# Reshaping a minibinder against a Vagococcus ribonuclease HI family protein

The target was a ribonuclease HI family protein from Vagococcus.

Target sequence: MLKIYIDASTKGNPGPSGLGLLYIIDDQQVQMALPASVMSNHEAEFLALQTALEFAIEKNWHHQTTYVYSDSKVVVQTIDKQYTHNKIFKPYLIKIEHLLQKFPIIFIQWLPEAKNKGADNLARQGLAKKLKQKELL

Starting minibinder: DERKRRRRVLRLLQRGLKFVLEVLFGEDGDDDDDDDEIVDRVRRHVARVAAEAREILRESSPNGPLREIISKIIDEFIPEALELIRERQ

Predicted starting complex, target first:
């Protein structure tokens, strides 16, 4: 069984962003804190989901029952409806739907931010990496 | 067919888990619910969802390759839902 907790952190809206990805697989935990470009907070949450699924497929972890938890109602509802009017979200939805087809068994669920602190901390670390990159340039 | 039954079970479990999360962690602003009543309501809902999923499974061929996979999915759902109850507390 694979559990994935995702979150994003953005300074401003739009602004520089960070992604937090927490994987729990059998006896192991894999943590990722990734810098991301300037985007809105909602776009960053879609990117976090897309990136999480891409990495799981790259690691060949997608053949087991997978639970993905996000504190973004916008992301979870958009994936559940399989539809968005938003021009910015539409490319993410198309890509995510393609990625989801590679998972035999996957559940994408909402979780409140207070219960998603591991991924939140990683997202804040990812943002800090992005901000440090700007300082060094 | 059995692929359609698998999809029915997955949708049922997806909705069941969504309900569990909304009841345990929902942001409706109503504070008058007792924690023991909330947990008991969630446990009953998990039992009902699992029973309904097993009913769908009984409609499938005993020799079908998807029957064992679907049974495993149902059995993995119950511990995950109960883990969420522990995480509330």
């Amino acid at each position: 069984m694979l559990k994935i907790y995702i979150d994003a952190s953005t300074k401003g809206n739009p602004g520089p962003s960070g992604l937090g990805l927490l994987y729990i697989i059998d006896d192991q935990q894999v943590q990722m804190a990734l810098p991301a470009s300037v985007m809105s907070n909602h776009e960053a949450e879609f990117l976090a989901l897309q990136t999480a699924l891409e990495f799981a497929i790259e690691k060949n972890w997608h053949h087991q029952t997978t639970y993905v938890y996000s504190d973004s109602k916008v992301v979870v509802q958009t994936i559940d409806k399989q539809y968005t009017h938003n021009k910015i979200f539409k490319p993410y939805l198309i890509k995510i739907e393609h990625l989801l087809q590679k998972f035999p068994i996957i559940f994408i669920q909402w979780l409140p931010e207070a219960k998603n602190k591991g991924a939140d901390n990683l997202a804040r670390q990812g943002l800090a990496k992005k901000l440090k990159q700007k300082e060094l340039l | 067919d059995e692929r359609k039954r698998r999809r029915r079970v997955l949708r049922l479990l997806q909705r069941g888990l969504k309900f569990v999360l909304e009841v345990l962690f929902g942001e409706d602003g109503d504070d008058d619910d007792d924690d023991d009543e909330i947990v008991d309501r969630v446990r009953r809902h998990v039992a009902r969802v699992a029973a309904e999923a097993r009913e769908i499974l009984r409609e499938s061929s005993p020799n079908g390759p998807l029957r064992e996979i679907i049974s495993k999915i149902i059995d993995e759902f119950i511990p995950e839902a109960l883990e969420l109850i522990r995480e509330r507390q």

Every structure and every effect on binding described here came from computational prediction, and none was measured.

## Around the target's Tyr69 and Gln109

The first mutant, Leu84Gln, was predicted to diminish binding sharply. Leu84, on the binder's third helix, had only grazed the target's Tyr69, and with glutamine there the complex could not be modelled reliably. So light a contact does not explain so large a loss. Perhaps the leucine helped to hold the binder's own helices together. The starting design remained the baseline.

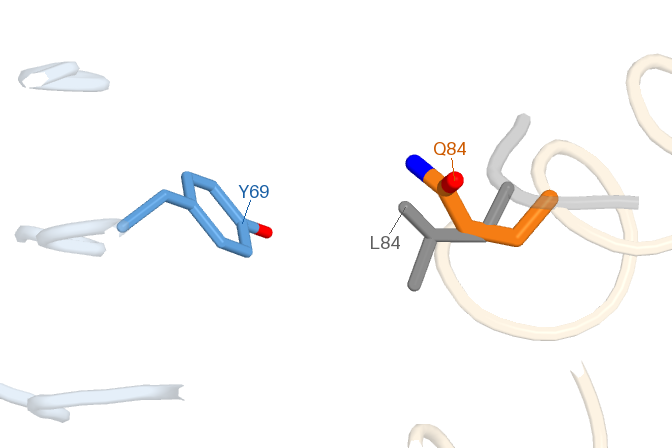
Leu84Gln beside the target's Tyr69, with the old side chain in gray, the new one in orange and target residues in blue. Only one of the repeated predictions is pictured each time, with dashes for its possible hydrogen bonds; the description keeps to bonds found in a majority of the models.

Gln14Asp + Asp28Leu was superior by the score and became the baseline. Gln14, on the first helix, had rested against the target's Phe107 and hydrogen-bonded to Gln109 and the backbone of Ile108. Aspartate kept the Phe107 and Gln109 contacts, but gave up the Ile108 bond and brought a negative charge close to the target's Asp80. One turn along the binder helix, Lys18 now formed a salt bridge with Asp80 and hydrogen bonds to Gln109 and the Ile108 backbone, while Leu10 slipped off Phe107.

The lysine's new bonds may have outweighed the repulsion between the two aspartates. Binder residue 28, in a loop, made no lasting contact with the target in either form, but since the changes came together, neither could be given the credit.

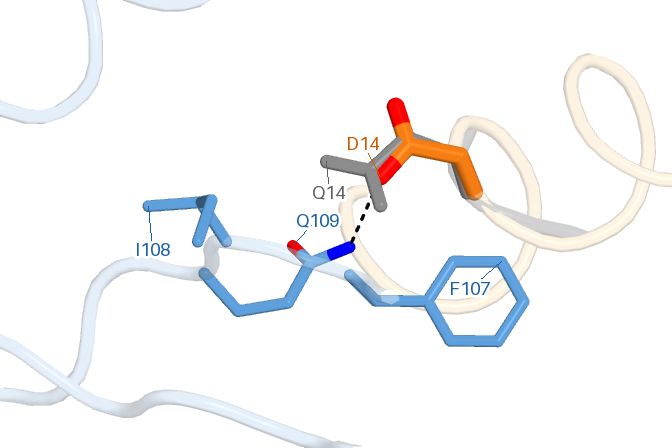
Gln14Asp with the target's Phe107, Ile108 and Gln109.

Asp14His came out far inferior by the score and was dropped. On paper, a mostly neutral ring should have relieved the repulsion from the target's Asp80. Instead, the contacts that Asp14 had made with Phe107 and Gln109 gave way to a complex too uncertain to interpret, leaving no structural explanation.

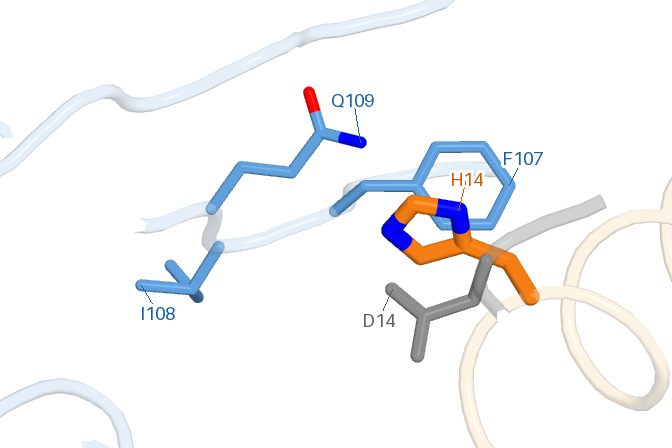
Asp14His next to Phe107, Ile108 and Gln109 of the target.

## The third helix against the target's Ile105 and Thr65

Ile73Val was predicted to boost binding, and the baseline took on the valine. Both side chains lay against the target's Ile105, so the contacts offered no clear reason for the gain. Valine keeps isoleucine's branched, nonpolar character with one carbon fewer, and it may simply have let the third helix sit more comfortably against this strand.

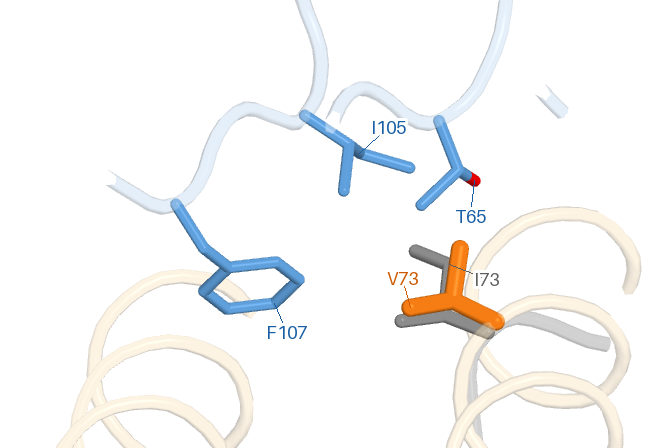
Ile73Val among the target's Thr65, Ile105 and Phe107.

Glu76Gln left predicted binding essentially unchanged, so the baseline kept its glutamate. Acid and amide alike formed a hydrogen bond to the target's Thr65. Both can accept a bond from a hydroxyl group, which suggested that the negative charge mattered little at this spot on the third helix.

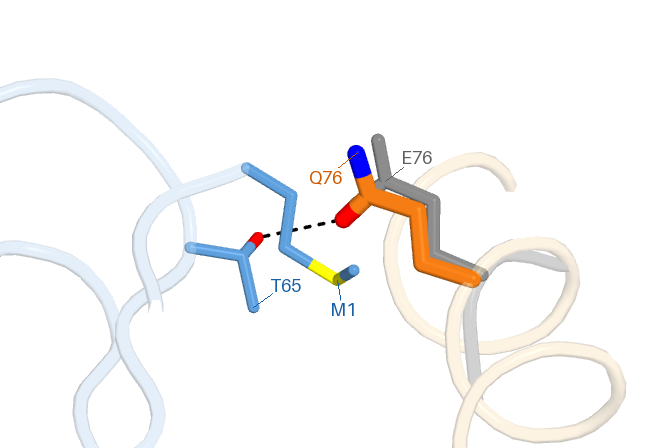
Glu76Gln near the target's Met1 and Thr65.

The double mutant Ile69Leu + Leu84His was inferior by the score and was set aside. On the third helix, Leu69 pressed against the target's Ile105, which the isoleucine had only brushed, while His84 lost even the leucine's faint touch on Tyr69. Across on the first helix, the binder's Leu17 gained contact with Phe107, but Asp14 lost its backbone hydrogen bond to Gln109. The salt bridges from Lys18 to the target's Asp80 and from Glu22 to its Lys73 also disappeared. A little extra nonpolar contact seemed to have come at the cost of polar anchors, though which change was responsible remained open.

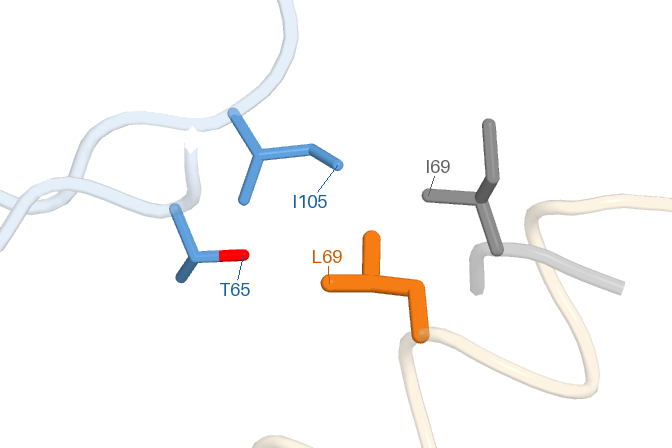
Ile69Leu with the target's Thr65 and Ile105, the old binder laid onto the new pose.

## Along the target's strand from Phe107 to Trp110

With Leu21Ile, binding was predicted to be boosted, and this mutant became the baseline. Leucine at this position on the first helix had packed against the target's Gln109 alone. Isoleucine reached Gln109, Trp110 and Leu111, although the binder's Phe25 let go of Trp110. The two side chains are the same size, but isoleucine branches closer to the backbone, and that shape probably fitted the end of the strand more closely.

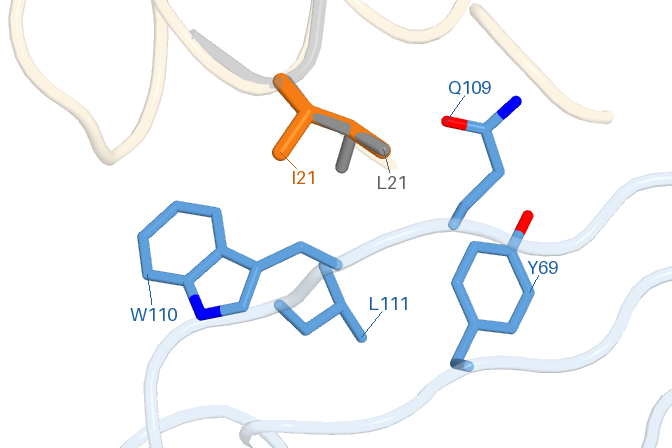
Leu21Ile with the target's Tyr69, Gln109, Trp110 and Leu111.

Asp14His + Lys18Arg was predicted to diminish binding greatly, and neither change was kept. His14 lay against the target's Phe107 and Gln109 and hydrogen-bonded to the Ile108 backbone, but it lacked both bonds that the aspartate had made to Gln109. Arg18 preserved the salt bridge to Asp80 while losing the lysine's bonds to Ile108 and Gln109. Neither position now hydrogen-bonded to the target's Gln109, a plausible reason for the decline and a sign that keeping the salt bridge was not enough.

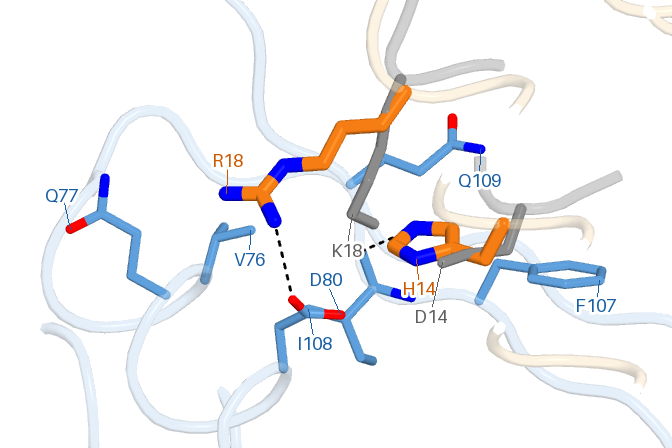
Asp14His + Lys18Arg, with target residues including Asp80, Phe107, Ile108 and Gln109.

Asp14His + Leu84His proved superior by the score, and both histidines entered the baseline. His14 hydrogen-bonded to the target's Asp80, replacing the aspartate's like-charge approach, and retained the packing on Phe107 and both bonds to Gln109. Leu84 had been just skimming Leu111, whereas His84 packed against Tyr69 and hydrogen-bonded to it. The binder's Ile21 also reached Tyr69. Lys18 gave up its salt bridge and its earlier bonds to Ile108 and Gln109, making a backbone hydrogen bond to Gln109 instead.

Histidine offers both a flat face for packing and nitrogens for hydrogen bonding, which suits these partly polar, partly aromatic sites. Yet each histidine had already appeared in inferior mutants. Their success here may have depended on each other, or on surroundings that now included Val73, Ile21 and Lys18 together, and could not be assigned to either alone.

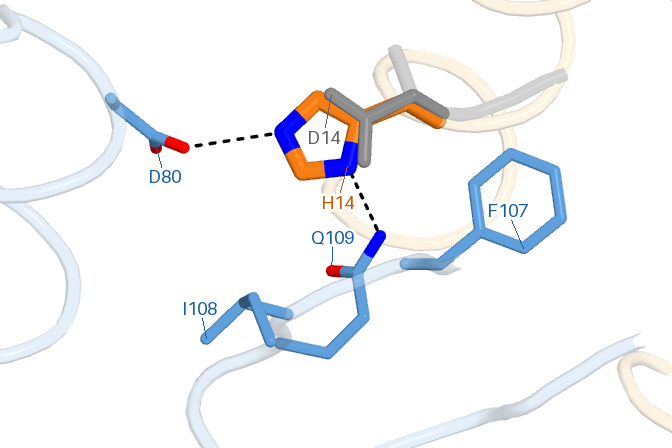
Asp14His with the target's Asp80, Phe107, Ile108 and Gln109.

Lys18Arg + Glu80Val was far inferior by the score and was discarded. Arg18 lost the backbone bond to the target's Gln109 and made only glancing contacts from Val76 and Asp80 across to Trp110. On the third helix, the binder's Glu80 had packed against the target's Lys3 and Tyr67, formed a salt bridge with Lys3 and hydrogen-bonded to Tyr69. Valine held on to none of these. His14 also lost a bond to Gln109, and Ile21 left Tyr69, so both helices appeared to have loosened their grip.

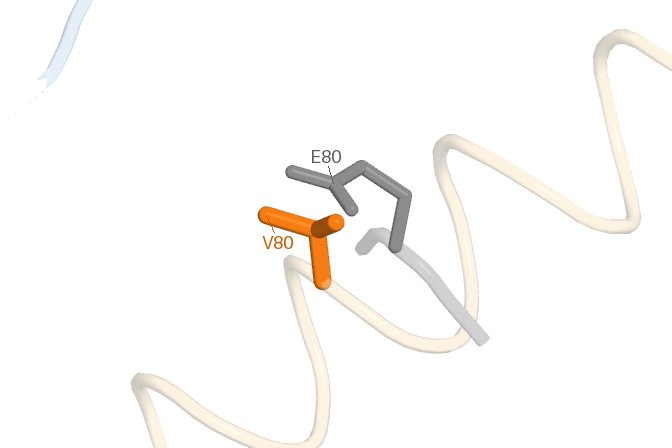
Glu80Val with the old binder laid onto the new pose and no target residue close enough to be drawn.

A steep fall in predicted binding followed Leu10Phe + Ile21Tyr, so the baseline stood. Leu10 had rested on the target's Phe107, and Ile21 had fitted among Tyr69, Gln109, Trp110 and Leu111. The mutant gave no trustworthy arrangement on the target. Two larger aromatic rings on the same face of the first helix may have crowded the interface, but their separate effects were unknown.

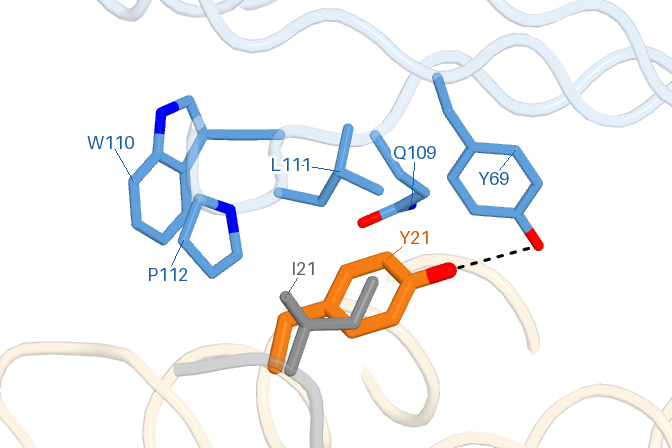
Ile21Tyr among the target's Tyr69, Gln109, Trp110, Leu111 and Pro112.

Lys18Arg on its own was predicted to diminish binding severely and was rejected. The lysine's only steady contact had been its backbone hydrogen bond to the target's Gln109, which arginine could in principle also make, yet the mutant could not be placed with confidence. The contacts did not account for this. The broader guanidinium group may have been hard to accommodate beside the strand, which would also fit the two earlier mutants carrying Arg18.

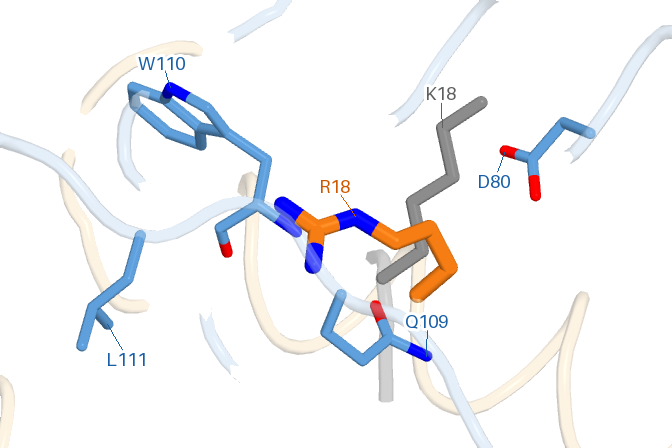
Lys18Arg near the target's Asp80, Gln109, Trp110 and Leu111, with the mutant laid onto the baseline's pose.

## The second helix and the rim from the target's Lys3 to Lys115

By the score, Arg88Phe was greatly inferior, and the arginine stayed. Arg88, at the end of the third helix, had made only marginal contact with the target's Lys115, and the mutant had no dependable modelled position. That contact was too slight to explain the result. An aromatic ring may have been poorly suited to a site that was probably exposed to solvent.

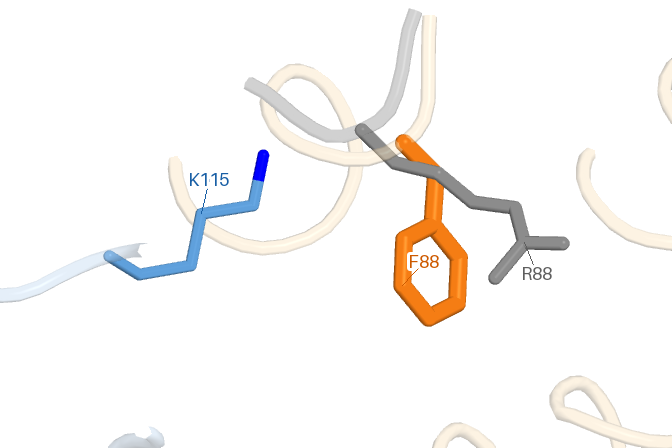
Arg88Phe beside the target's Lys115, with the mutant laid onto the baseline's pose.

Val42Ala was likewise predicted to diminish binding by a wide margin and was not retained. Val42, on the binder's second helix, had no persistent contact with the target, yet shortening it left the complex poorly defined. Any effect was presumably indirect, perhaps through weaker packing among the helices that support the binding face.

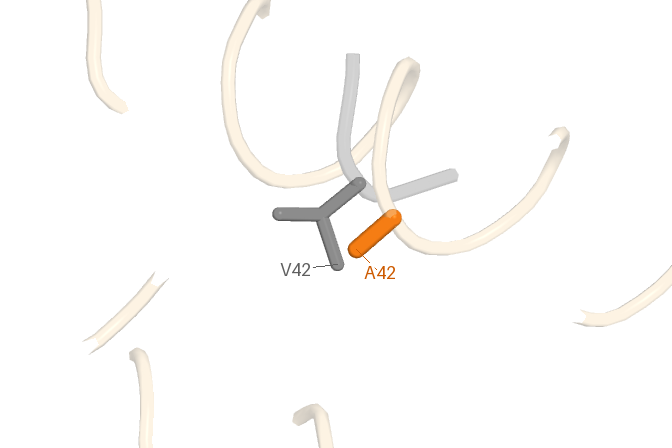
Val42Ala with the mutant laid onto the baseline's pose and no target residue near enough to be shown.

The pair Lys18Arg + Glu87Ala scored as far inferior, leaving the baseline in place. Lys18 and Glu87 had made backbone hydrogen bonds to the target's Gln109 and Lys115, respectively, and no credible complex emerged for the mutant. Because Arg18 alone had already produced a similar result, this said little about Glu87.

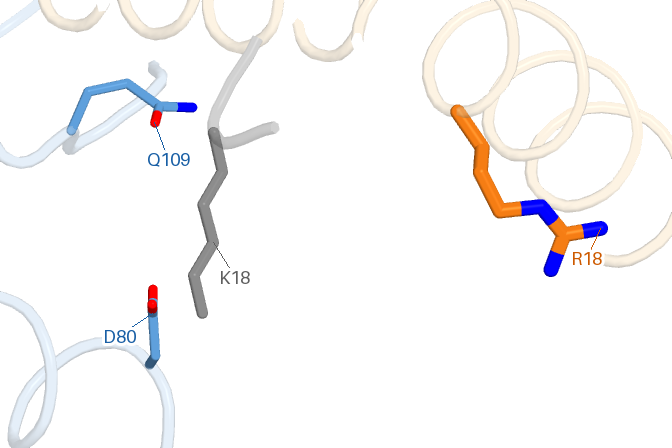
Lys18Arg near the target's Asp80 and Gln109, with the mutant laid onto the baseline's pose.

Glu80Val alone was predicted to diminish binding, less drastically than in combination with Arg18, and it was not adopted. The valine packed against the target's Met1 and Tyr67, but could provide neither the salt bridge to Lys3 nor the hydrogen bond to Tyr69. The binder's Ile21 again lost contact with Tyr69. Glutamate has a nonpolar stem that can lie against a ring and a charged tip that can reach polar partners, and valine apparently replaced only the first of those functions.

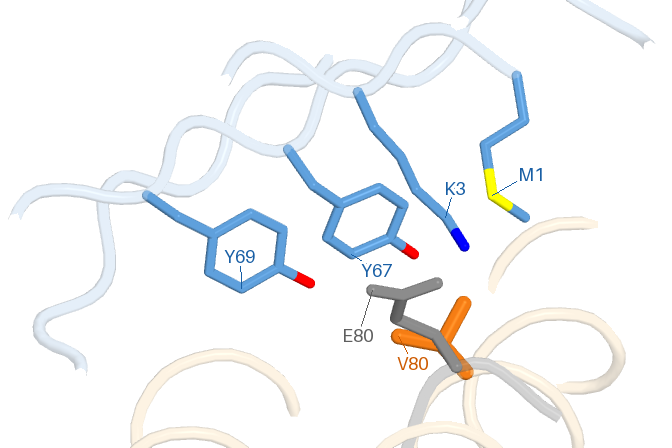
Glu80Val with the target's Met1, Lys3, Tyr67 and Tyr69.

Glu80Val + Glu87Ala was inferior by the score to a large degree and did not displace the baseline. Where the two glutamates had tied the third helix to the target's Lys3, Tyr67, Tyr69 and Lys115, no reliable interface could be modelled. Since Val80 alone had cost less, Glu87Ala seemed to add damage, at least in that background. Its bond to Lys115 had involved backbone, so the reason was unclear, although losing a negative charge near that lysine may have contributed.

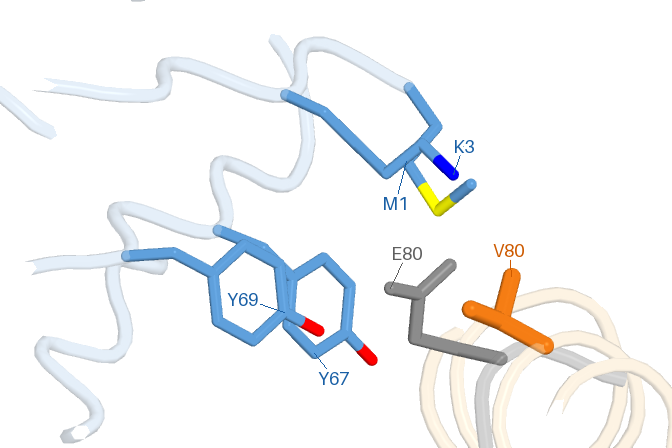
Glu80Val near the target's Met1, Lys3, Tyr67 and Tyr69, with the mutant laid onto the baseline's pose.

## The whole interface

The best design carried Gln14His + Leu21Ile + Asp28Leu + Ile73Val + Leu84His. It was far superior to the starting design by the score, and its interface was predicted with confidence.

Best design: DERKRRRRVLRLLHRGLKFVIEVLFGELGDDDDDDDEIVDRVRRHVARVAAEAREILRESSPNGPLREIISKVIDEFIPEALEHIRERQ

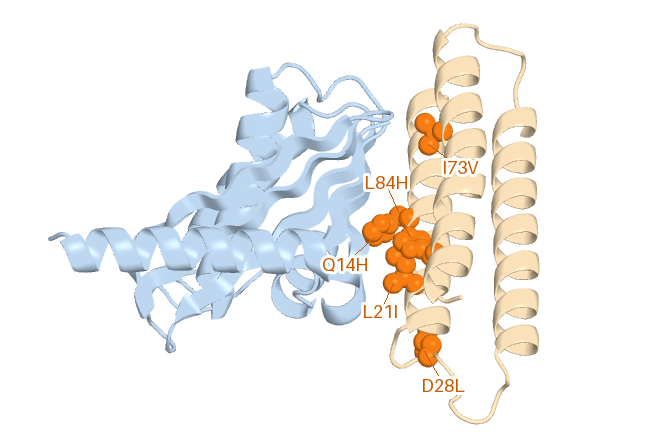
The whole complex, with the target in pale blue, the binder in pale orange and side chains that differ from the start as orange spheres.

The predictions favored a first helix lying along the target from Pro104 to Lys115. Binder Arg6 hydrogen-bonded to the Pro104 backbone, Leu10 and Leu13 covered Phe107, Leu17 met Tyr67 and Gln109, and Phe25 rested on Leu111, Pro112 and Lys115. Position 21 did best with the compact, branched isoleucine. The target's Gln109 was the hub, hydrogen-bonded by His14 and Lys18, with His14 also reaching Asp80.

On the third helix, they favored a small nonpolar residue at 73 against the target's Ile105 and Phe107, a hydrogen-bonding acid or amide at 76 for Thr65, and glutamate at 80 for Lys3, Tyr67 and Tyr69. Histidine at 84 suited Tyr69, though the histidines at 14 and 84 were favored only when introduced together. Glu87 appeared worth keeping near Lys115.

The predictions argued against arginine at binder position 18, valine at 80, and enlarging 10 and 21 to aromatic rings at once. They also cautioned against treating residues with little or no target contact as free to change, since Leu84Gln, Arg88Phe and Val42Ala each brought a large loss in predicted binding.